Mutating a nanobody against a bacterial glutaredoxin domain

The target is a bacterial glutaredoxin domain-containing protein: MEFLLFTYPNCPKCEELKKYLKETNFEGQECSLVLKESKIKIREFLKFIKRDDKGAVIIPTLILQEDGQAVAVLNNREELEDWLRSRA

The starting nanobody, numbered sequentially along its chain: QVQLQESGGGLVQAGGSLKLSCTASGLTSNPLLMGWFRQIARKKREFVASIHGFSGRTNYLDSVKGRFIISRDDAKNTLYLQMNSLKPEDTAVYYCAAANNVRSRTSVRGYDYWGQGTQVTVSS

Predicted starting complex, target first:
């Protein structure tokens, strides 16, 4: 299981997810959207990413991948925990 | 509100073909998983085919493999099932299904949204 975690600075929900992910054996990377390469990377997933009422991408966005295939798009720790349970 | 609407069902002779369509509305993002299930009279819904929204990877029920082709057009929010070489045993109500995240590709419990179904009848 690999992850891409899209974040911004000063994001408590981002820090909560990062902390939780360190407790897993998932490999992956944080993609801060202040960086140009992260803004380019997120484009691959935009069709599947959730947006708020104003159309803005919801942050954090966590992409989980198995064998190069995105299997989950998640926005907080509770969603990640729920999704992991639903796969059991 | 996410709604799925199937179309394209009907009566066809054995050996014939039909193409089912399923149009999705009310989506805020594309689902990662879409699929077709069918219900033969007095039986449980069974998995027929699934397609992954990002990779396009497909899975098929063994008895339809090579005869049925699943595809999706994300620009039109539409899922298709091309059914070739139809047999009387393919007679069923066909349901479109979608899931935002992949939990199980082949289980009814892995899908969040369902259409109302379309009848396919294959005569001998």
């Amino acid at each position: 299981m690999e992850f891409l975690l899209f974040t911004y600075p000063n994001c408590p929900k981002c820090e909560e997810l990062k902390k939780y992910l360190k407790e897993t054996n998932f490999e992956g990377q944080e993609c801060s959207l202040v960086l140009k390469e992260s803004k380019i990377k997120i484009r691959e997933f935009l069709k599947f990413i959730k947006r708020d009422d104003k159309g803005a991408v919801i942050i954090p966005t966590l992409i989980l991948q198995e064998d190069g295939q995105a299997v989950a798009v998640l926005n907080n720790r509770e969603e990640l925990e729920d999704w992991l349970r639903s796969r059991a | 509100q996410v709604q799925l609407q199937e179309s394209g069902g009907g009566l066809v002779q054995a050996g014939g073909s039909l193409k089912l369509s399923c149009t999705a509305s009310g989506l805020t993002s594309n689902p990662l998983l879409m699929g077709w299930f069918r219900q033969i009279a007095r039986k449980k819904r069974e998995f027929v085919a699934s397609i992954h929204g990002f990779s396009g990877r497909t899975n098929y029920l063994d008895s339809v493999k090579g005869r049925f082709i699943i595809s999706r057009d994300d620009a039109k929010n539409t899922l298709y099932l091309q059914m070739n070489s139809l047999k009387p045993e393919d007679t069923a109500v066909y349901y479109c299904a979608a899931a935002n995240n992949v939990r199980s590709r082949t289980s009814v419990r892995g899908y969040d949204y369902w259409g109302q179904g379309t009848q396919v009848t294959v005569s001998s």

Every structure here is computed, and every verdict on binding comes from a prediction rather than a measurement.

Problem: The starting nanobody is our first template, the design that mutations are made in and compared with. Its Pro31, in the CDR1 binding loop, grazes the target's Phe48, while Arg57 in CDR2 grazes the target's Gln69. What do P31E and R57Y do together?

Solution: The pair is predicted to destabilize the complex severely. Tyr57 rests against Gln69, and Glu31 remains at the fringe of Phe48. These contacts do not explain the loss, though proline restricts the backbone and may help shape CDR1.

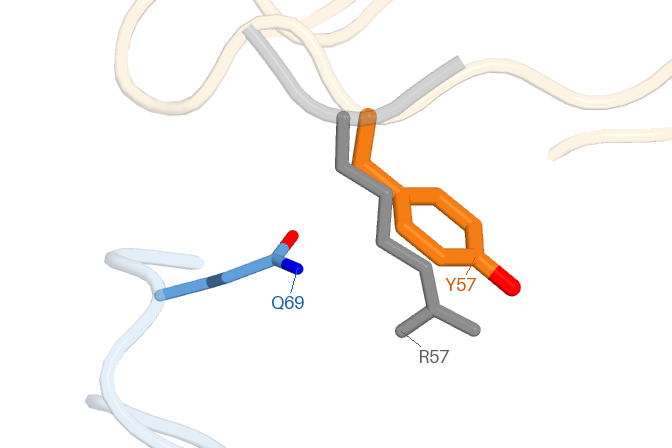
R57Y beside the target's Gln69, with the old side chain gray, the new one orange and target residues blue. These views use one predicted model apiece and draw its polar contacts as dashes; the discussion ignores those that don't recur across predictions.

Problem: The binder's Leu32 sits between Phe48, on a target helix, and Ala70, Val71 and Ala72, on a target strand. Arg103 in CDR3 leans on the target's Ser86. How does a design with L32H and R103W fare?

Solution: It is computed to be highly unfavorable, with no reliable pose in which to inspect contacts. A polar histidine may suit that greasy patch poorly, but the bulky tryptophan could also be responsible.

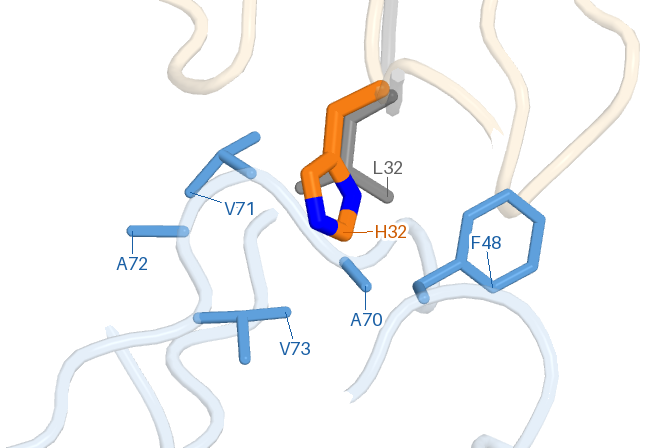
L32H, laid onto the earlier design's pose, with the target's Phe48 and Ala70 to Val73.

Problem: Asn101 in CDR3 touches the target's Ala72 and hydrogen bonds to the backbone of Val73. What happens with N101M alone?

Solution: A large destabilization is predicted, and again the nanobody cannot be placed with confidence. Methionine has no amide to pair with the strand's backbone, so the lost hydrogen bond is a likely cause.

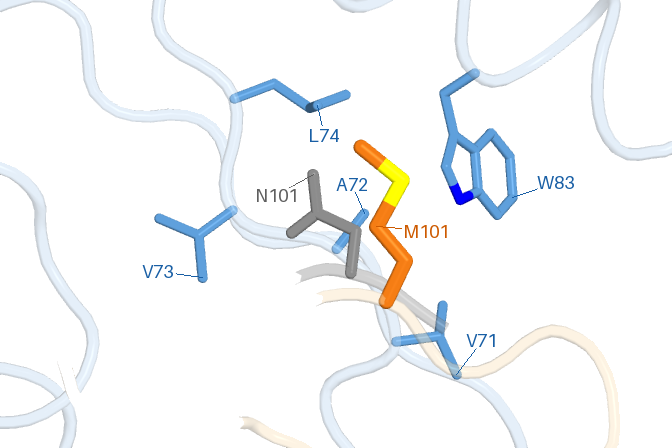
N101M with the target's Val71 to Leu74 and Trp83.

Problem: Ser55 in CDR2 lies against the target's Gln69 and hydrogen bonds to it. What is the effect of S55N?

Solution: The mutation is predicted to stabilize the complex, and this design becomes the template. Asn55 stays against Gln69 and hydrogen bonds to the backbone of the target's Gly68. Nearby, the binder's His52 gains a hydrogen bond to Gln69, Arg57 moves against that residue, and Phe54 reaches Ala70. The longer polar side chain seems to settle CDR2 onto the start of the strand.

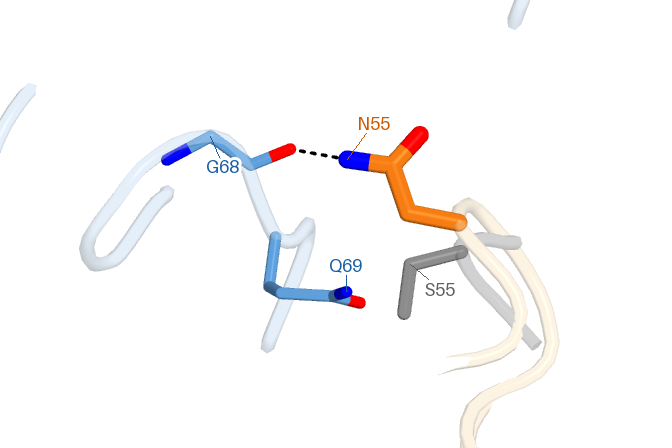
S55N with the target's Gly68 and Gln69.

Problem: The binder's Arg57 now touches Gln69 and hydrogen bonds to the backbone of the target's Asp67. Does R57Q change anything?

Solution: Predicted stability is essentially unchanged, so the template stays. Gln57 hydrogen bonds to Gln69 instead. A salt bridge appears between binder Asp74 and target Lys47, while another disappears between binder Arg105 and target Glu66. These exchanges may roughly cancel.

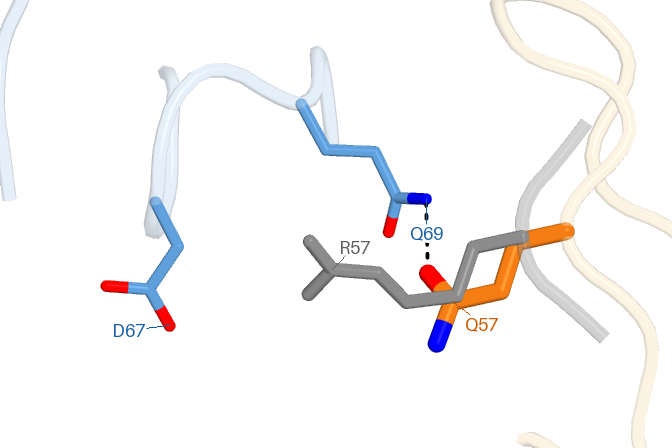
R57Q with the target's Asp67 and Gln69.

Problem: Asn30 in CDR1 lies against the target's Lys47 and Phe48, and its backbone hydrogen bonds to that of Lys47. Arg103 still meets Ser86. What comes of N30L with R103L?

Solution: This combination is computed to be unfavorable. Leu30 preserves the old contacts, Leu103 touches the target's Ser86 and Arg87, and the binder's Asn55 gains a hydrogen bond to Gln69. The contacts offer no clear explanation, although leucine may be a poor substitute for arginine beside those polar residues.

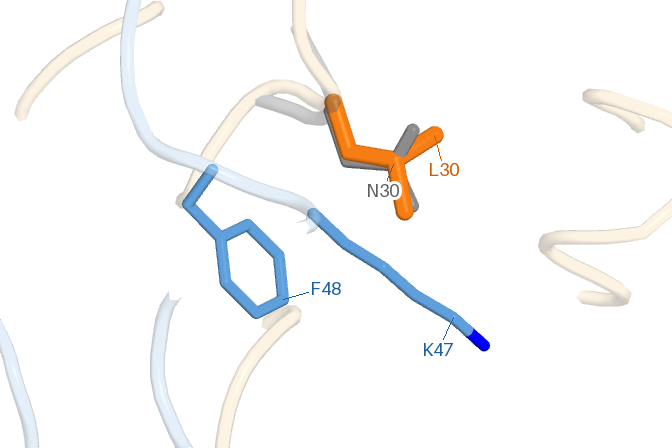
N30L with the target's Lys47 and Phe48.

Problem: The binder's Ser29 rests on the target's Phe48, next to Asn30 with its hold on Lys47 and Phe48. What if N30L is paired with S29N?

Solution: The result is computed to be favorable, and both mutations enter the template. Each position keeps its partners, and Asn55 again bonds to Gln69. Leucine plausibly suits the ring of Phe48 and the hydrocarbon stem of Lys47, but neither mutation is tested alone. The contrast with the previous design does cast suspicion on R103L.

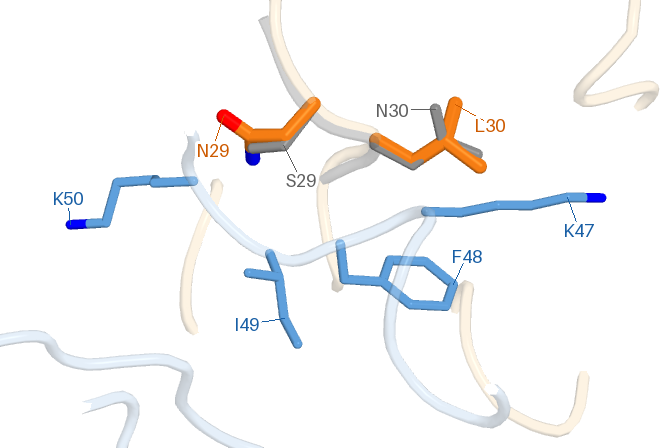
S29N and N30L with the target's Lys47, Phe48, Ile49 and Lys50.

Problem: Phe54 in CDR2 contacts the target's Phe45, Phe48 and Ala70. Asn100 in CDR3 has no lasting contact with the target. How do F54L and N100H work out?

Solution: Together they are predicted to stabilize the complex, giving a new template. Leu54 keeps both phenylalanines but leaves Ala70, and His100 has no steady partner either. The binder's Asn29 now hydrogen bonds to the backbone of Phe48 and reaches Ile49 and Lys50, while His52 loses its bond to Gln69. A smaller residue at 54 might let CDR1 sit closer, though His100 could be acting indirectly.

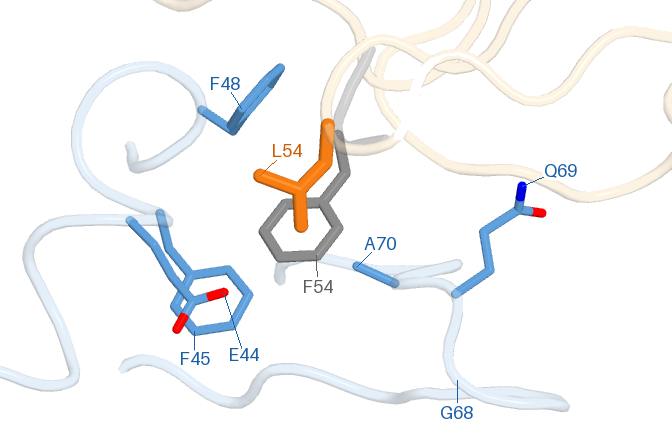
F54L with the target's Glu44, Phe45, Phe48 and Gly68 to Ala70.

Problem: The binder's Asn29 thus engages target residues Phe48 to Lys50, and Leu54 lies against Phe45 and Phe48. What follows from N29G with L54F?

Solution: The prediction is a less stable complex. Gly29 only skims Lys47, Phe48 and Ile49, while Phe54 touches the same rings as leucine did. Despite a new salt bridge from binder Asp74 to Lys47, losing the asparagine's hydrogen bond and packing probably costs something. The returning phenylalanine may share the blame.

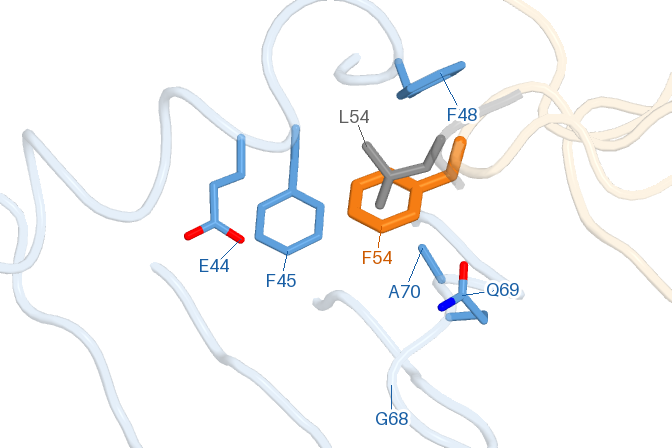
L54F with the target's Glu44, Phe45, Phe48 and Gly68 to Ala70.

Problem: In the template, Leu32 contacts the target's Phe48 and the strand from Ala70 to Val73, and Arg57 bonds to the backbone of Asp67. Where do L32F and R57Q lead?

Solution: The design is computed to be about neutral and is not adopted. Phe32 covers the same residues as leucine, and Gln57 again bonds to Gln69. Since R57Q made little difference alone, position 32 apparently has room for a larger hydrophobic side chain.

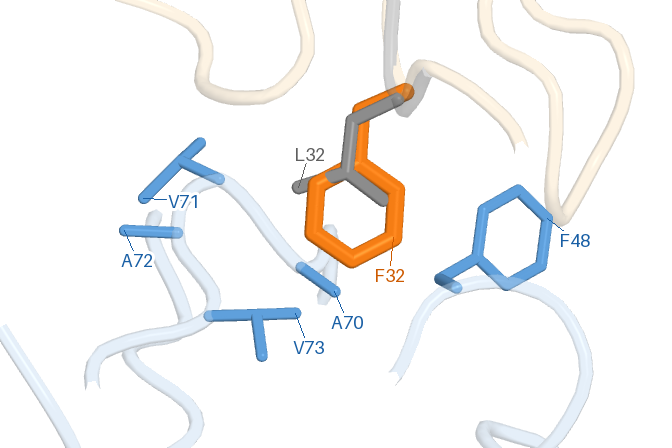
L32F with the target's Phe48 and Ala70 to Val73.

Problem: The binder's Pro31 brushes the target's Phe48, and Asn55 hydrogen bonds to Gln69. What is the outcome of P31V with N55L?

Solution: These mutations are predicted to destabilize the complex sharply. Val31 still only brushes Phe48, and Leu55 touches Gln69 but cannot hydrogen bond through its side chain. A few contacts form elsewhere, yet the binder's His52 loses its bond to the Ala70 backbone, Asn29 leaves Lys50, and Leu32 leaves Val73. Both loops appear disturbed, and either mutation could contribute.

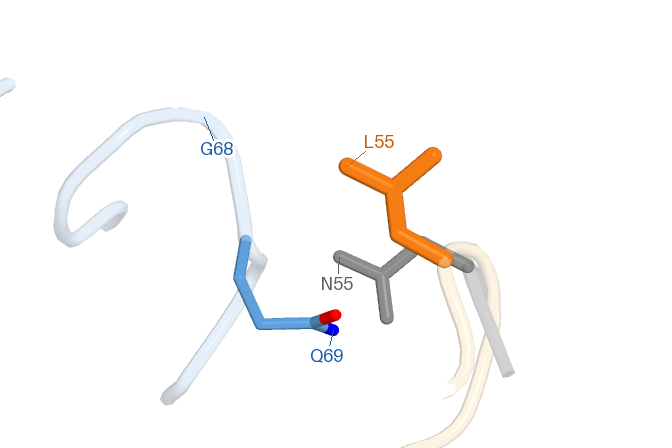
N55L with the target's Gly68 and Gln69.

Problem: The binder's Leu32 spans the target's helix and strand, and Leu54 meets Phe45 and Phe48. How does the complex respond to L32S and L54F?

Solution: The change is computed to be strongly unfavorable. Ser32 holds no steady contact, Phe54 adds Ala70, and the binder's Arg105 loses its hydrogen bond to Gln69. Earlier templates accommodated Phe54, so the likelier cause is serine, which is too small and polar to cover the hydrophobic patch.

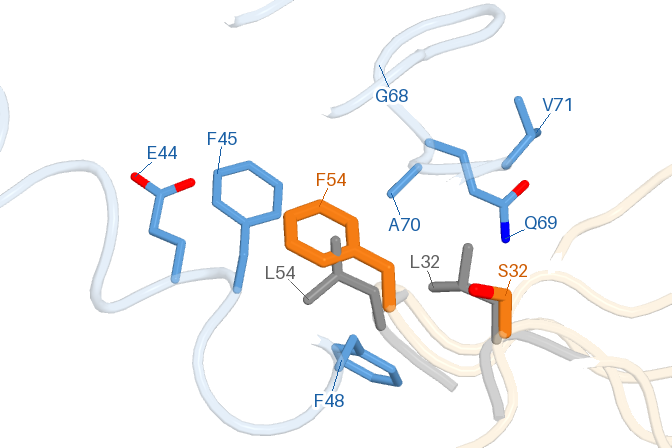
L54F and L32S with the target's Glu44, Phe45, Phe48 and Gly68 to Val71.

Problem: His52 in CDR2 touches the target's Gln69 and Ala70 and hydrogen bonds to the Ala70 backbone. Asn101 touches Ala72 and bonds to the Val73 backbone. What about H52M with N101M?

Solution: Predicted stability falls steeply. Met52 retains only Gln69, and Met101 lies against Ala72, Leu74 and Trp83. Both hydrogen bonds to the strand are gone, and the added greasy contact apparently cannot replace them. N101M was already very damaging alone, so the cost of H52M remains uncertain.

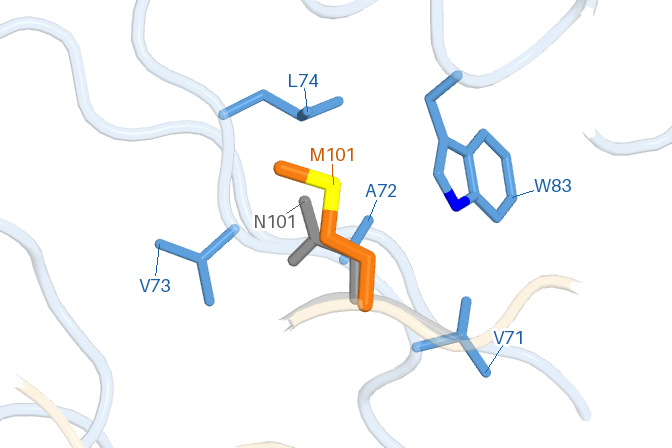
N101M with the target's Val71 to Leu74 and Trp83.

Problem: The binder's Asn55 bonds to the target's Gln69, and Arg57 to the backbone of Asp67. What do N55H and R57Y bring?

Solution: The computed effect is close to nil, and the template is retained. His55 lightly touches Gly68 and Gln69, and Tyr57 lies against Gln69. The binder's His52 and Arg105 lose their hydrogen bonds to the strand, while Arg105 gains a salt bridge to Glu66, which may compensate. Tyrosine's acceptance here points to P31E as the main trouble in the first design.

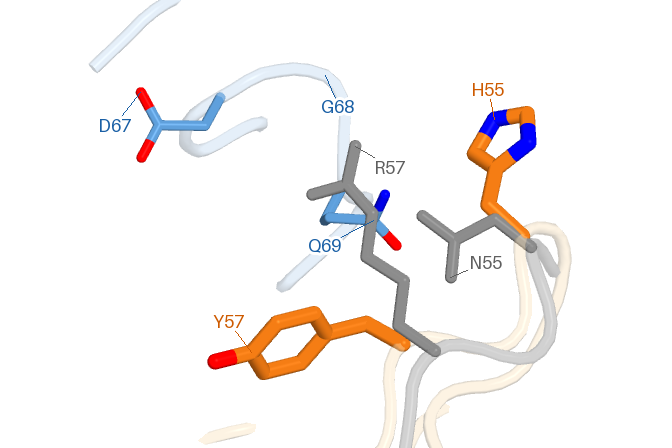
N55H and R57Y with the target's Asp67, Gly68 and Gln69.

Problem: The binder's Leu30 contacts the target's Lys47 and Phe48, with a backbone hydrogen bond to Lys47. What does L30P do?

Solution: Proline is predicted to destabilize the complex. It touches both residues but loses the hydrogen bond, as might be expected of a residue with no backbone NH. The neighboring Asn29 switches its bonding from Phe48 to the backbones of Lys47 and Ile49 and stops packing against Ile49 and Lys50, suggesting a reshaped loop.

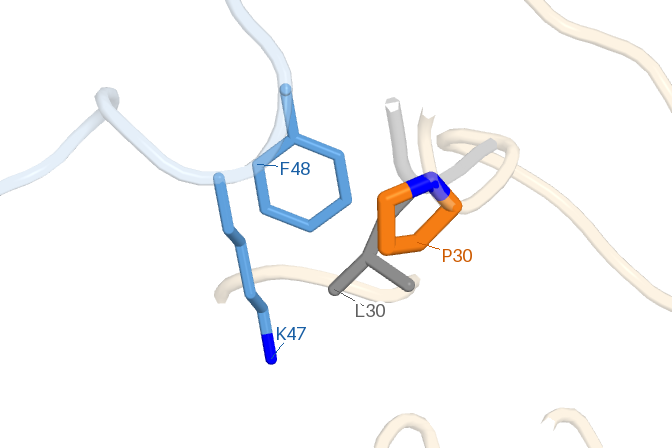
L30P with the target's Lys47 and Phe48.

Problem: With the binder's Leu30 against Lys47 and Phe48, and Pro31 at the edge of Phe48, how do L30E and P31V perform?

Solution: The pair is computed to be unfavorable. Glu30 keeps the backbone bond and both contacts, and Val31 remains peripheral. However, the binder's Asn29 slips off Ile49 and Lys50, and Leu32 off Val73. Similar slippage accompanied P31V before, hinting that proline organizes CDR1, though a charge beside Phe48 may also hurt.

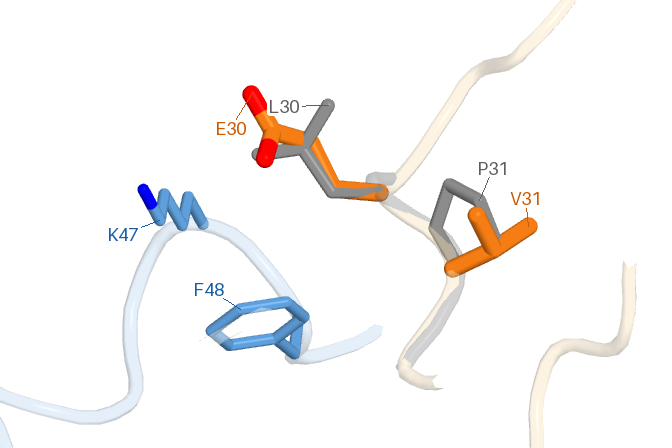
L30E and P31V with the target's Lys47 and Phe48.

The best design overall carries S29N, N30L, F54L, S55N and N100H, and is predicted to form a much more stable complex than the start, with a confidently modelled interface: QVQLQESGGGLVQAGGSLKLSCTASGLTNLPLLMGWFRQIARKKREFVASIHGLNGRTNYLDSVKGRFIISRDDAKNTLYLQMNSLKPEDTAVYYCAAAHNVRSRTSVRGYDYWGQGTQVTVSS

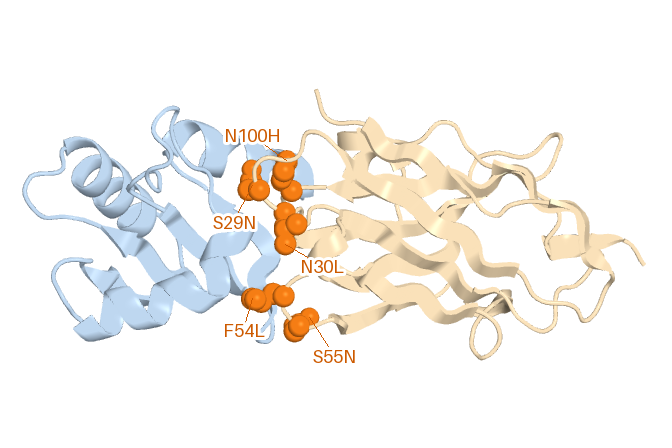
The final complex, with the target pale blue, the binder pale orange and side chains that differ from the start as orange spheres.

On this target, the predictions favor hydrophobic cover around Phe48 and hydrogen bonds along the neighboring strand. Binder position 32 does well with leucine or phenylalanine, and the best design adds leucines at 30 and 54, with Asn29 bonding to the target backbone. Along the strand, the predictions favor keeping Asn101 and, less certainly, His52; the untested Val102 also pairs with the backbone there. Asparagine is preferred over serine at 55, position 57 is permissive, and the role of His100 is unresolved.

The modelled results argue against methionine at 101 and proline at 30. With less certainty, because these mutations came in pairs, they also discourage polar residues at 32, glycine at 29, glutamate at 30, leucine at 55, and replacing Pro31 or Arg103.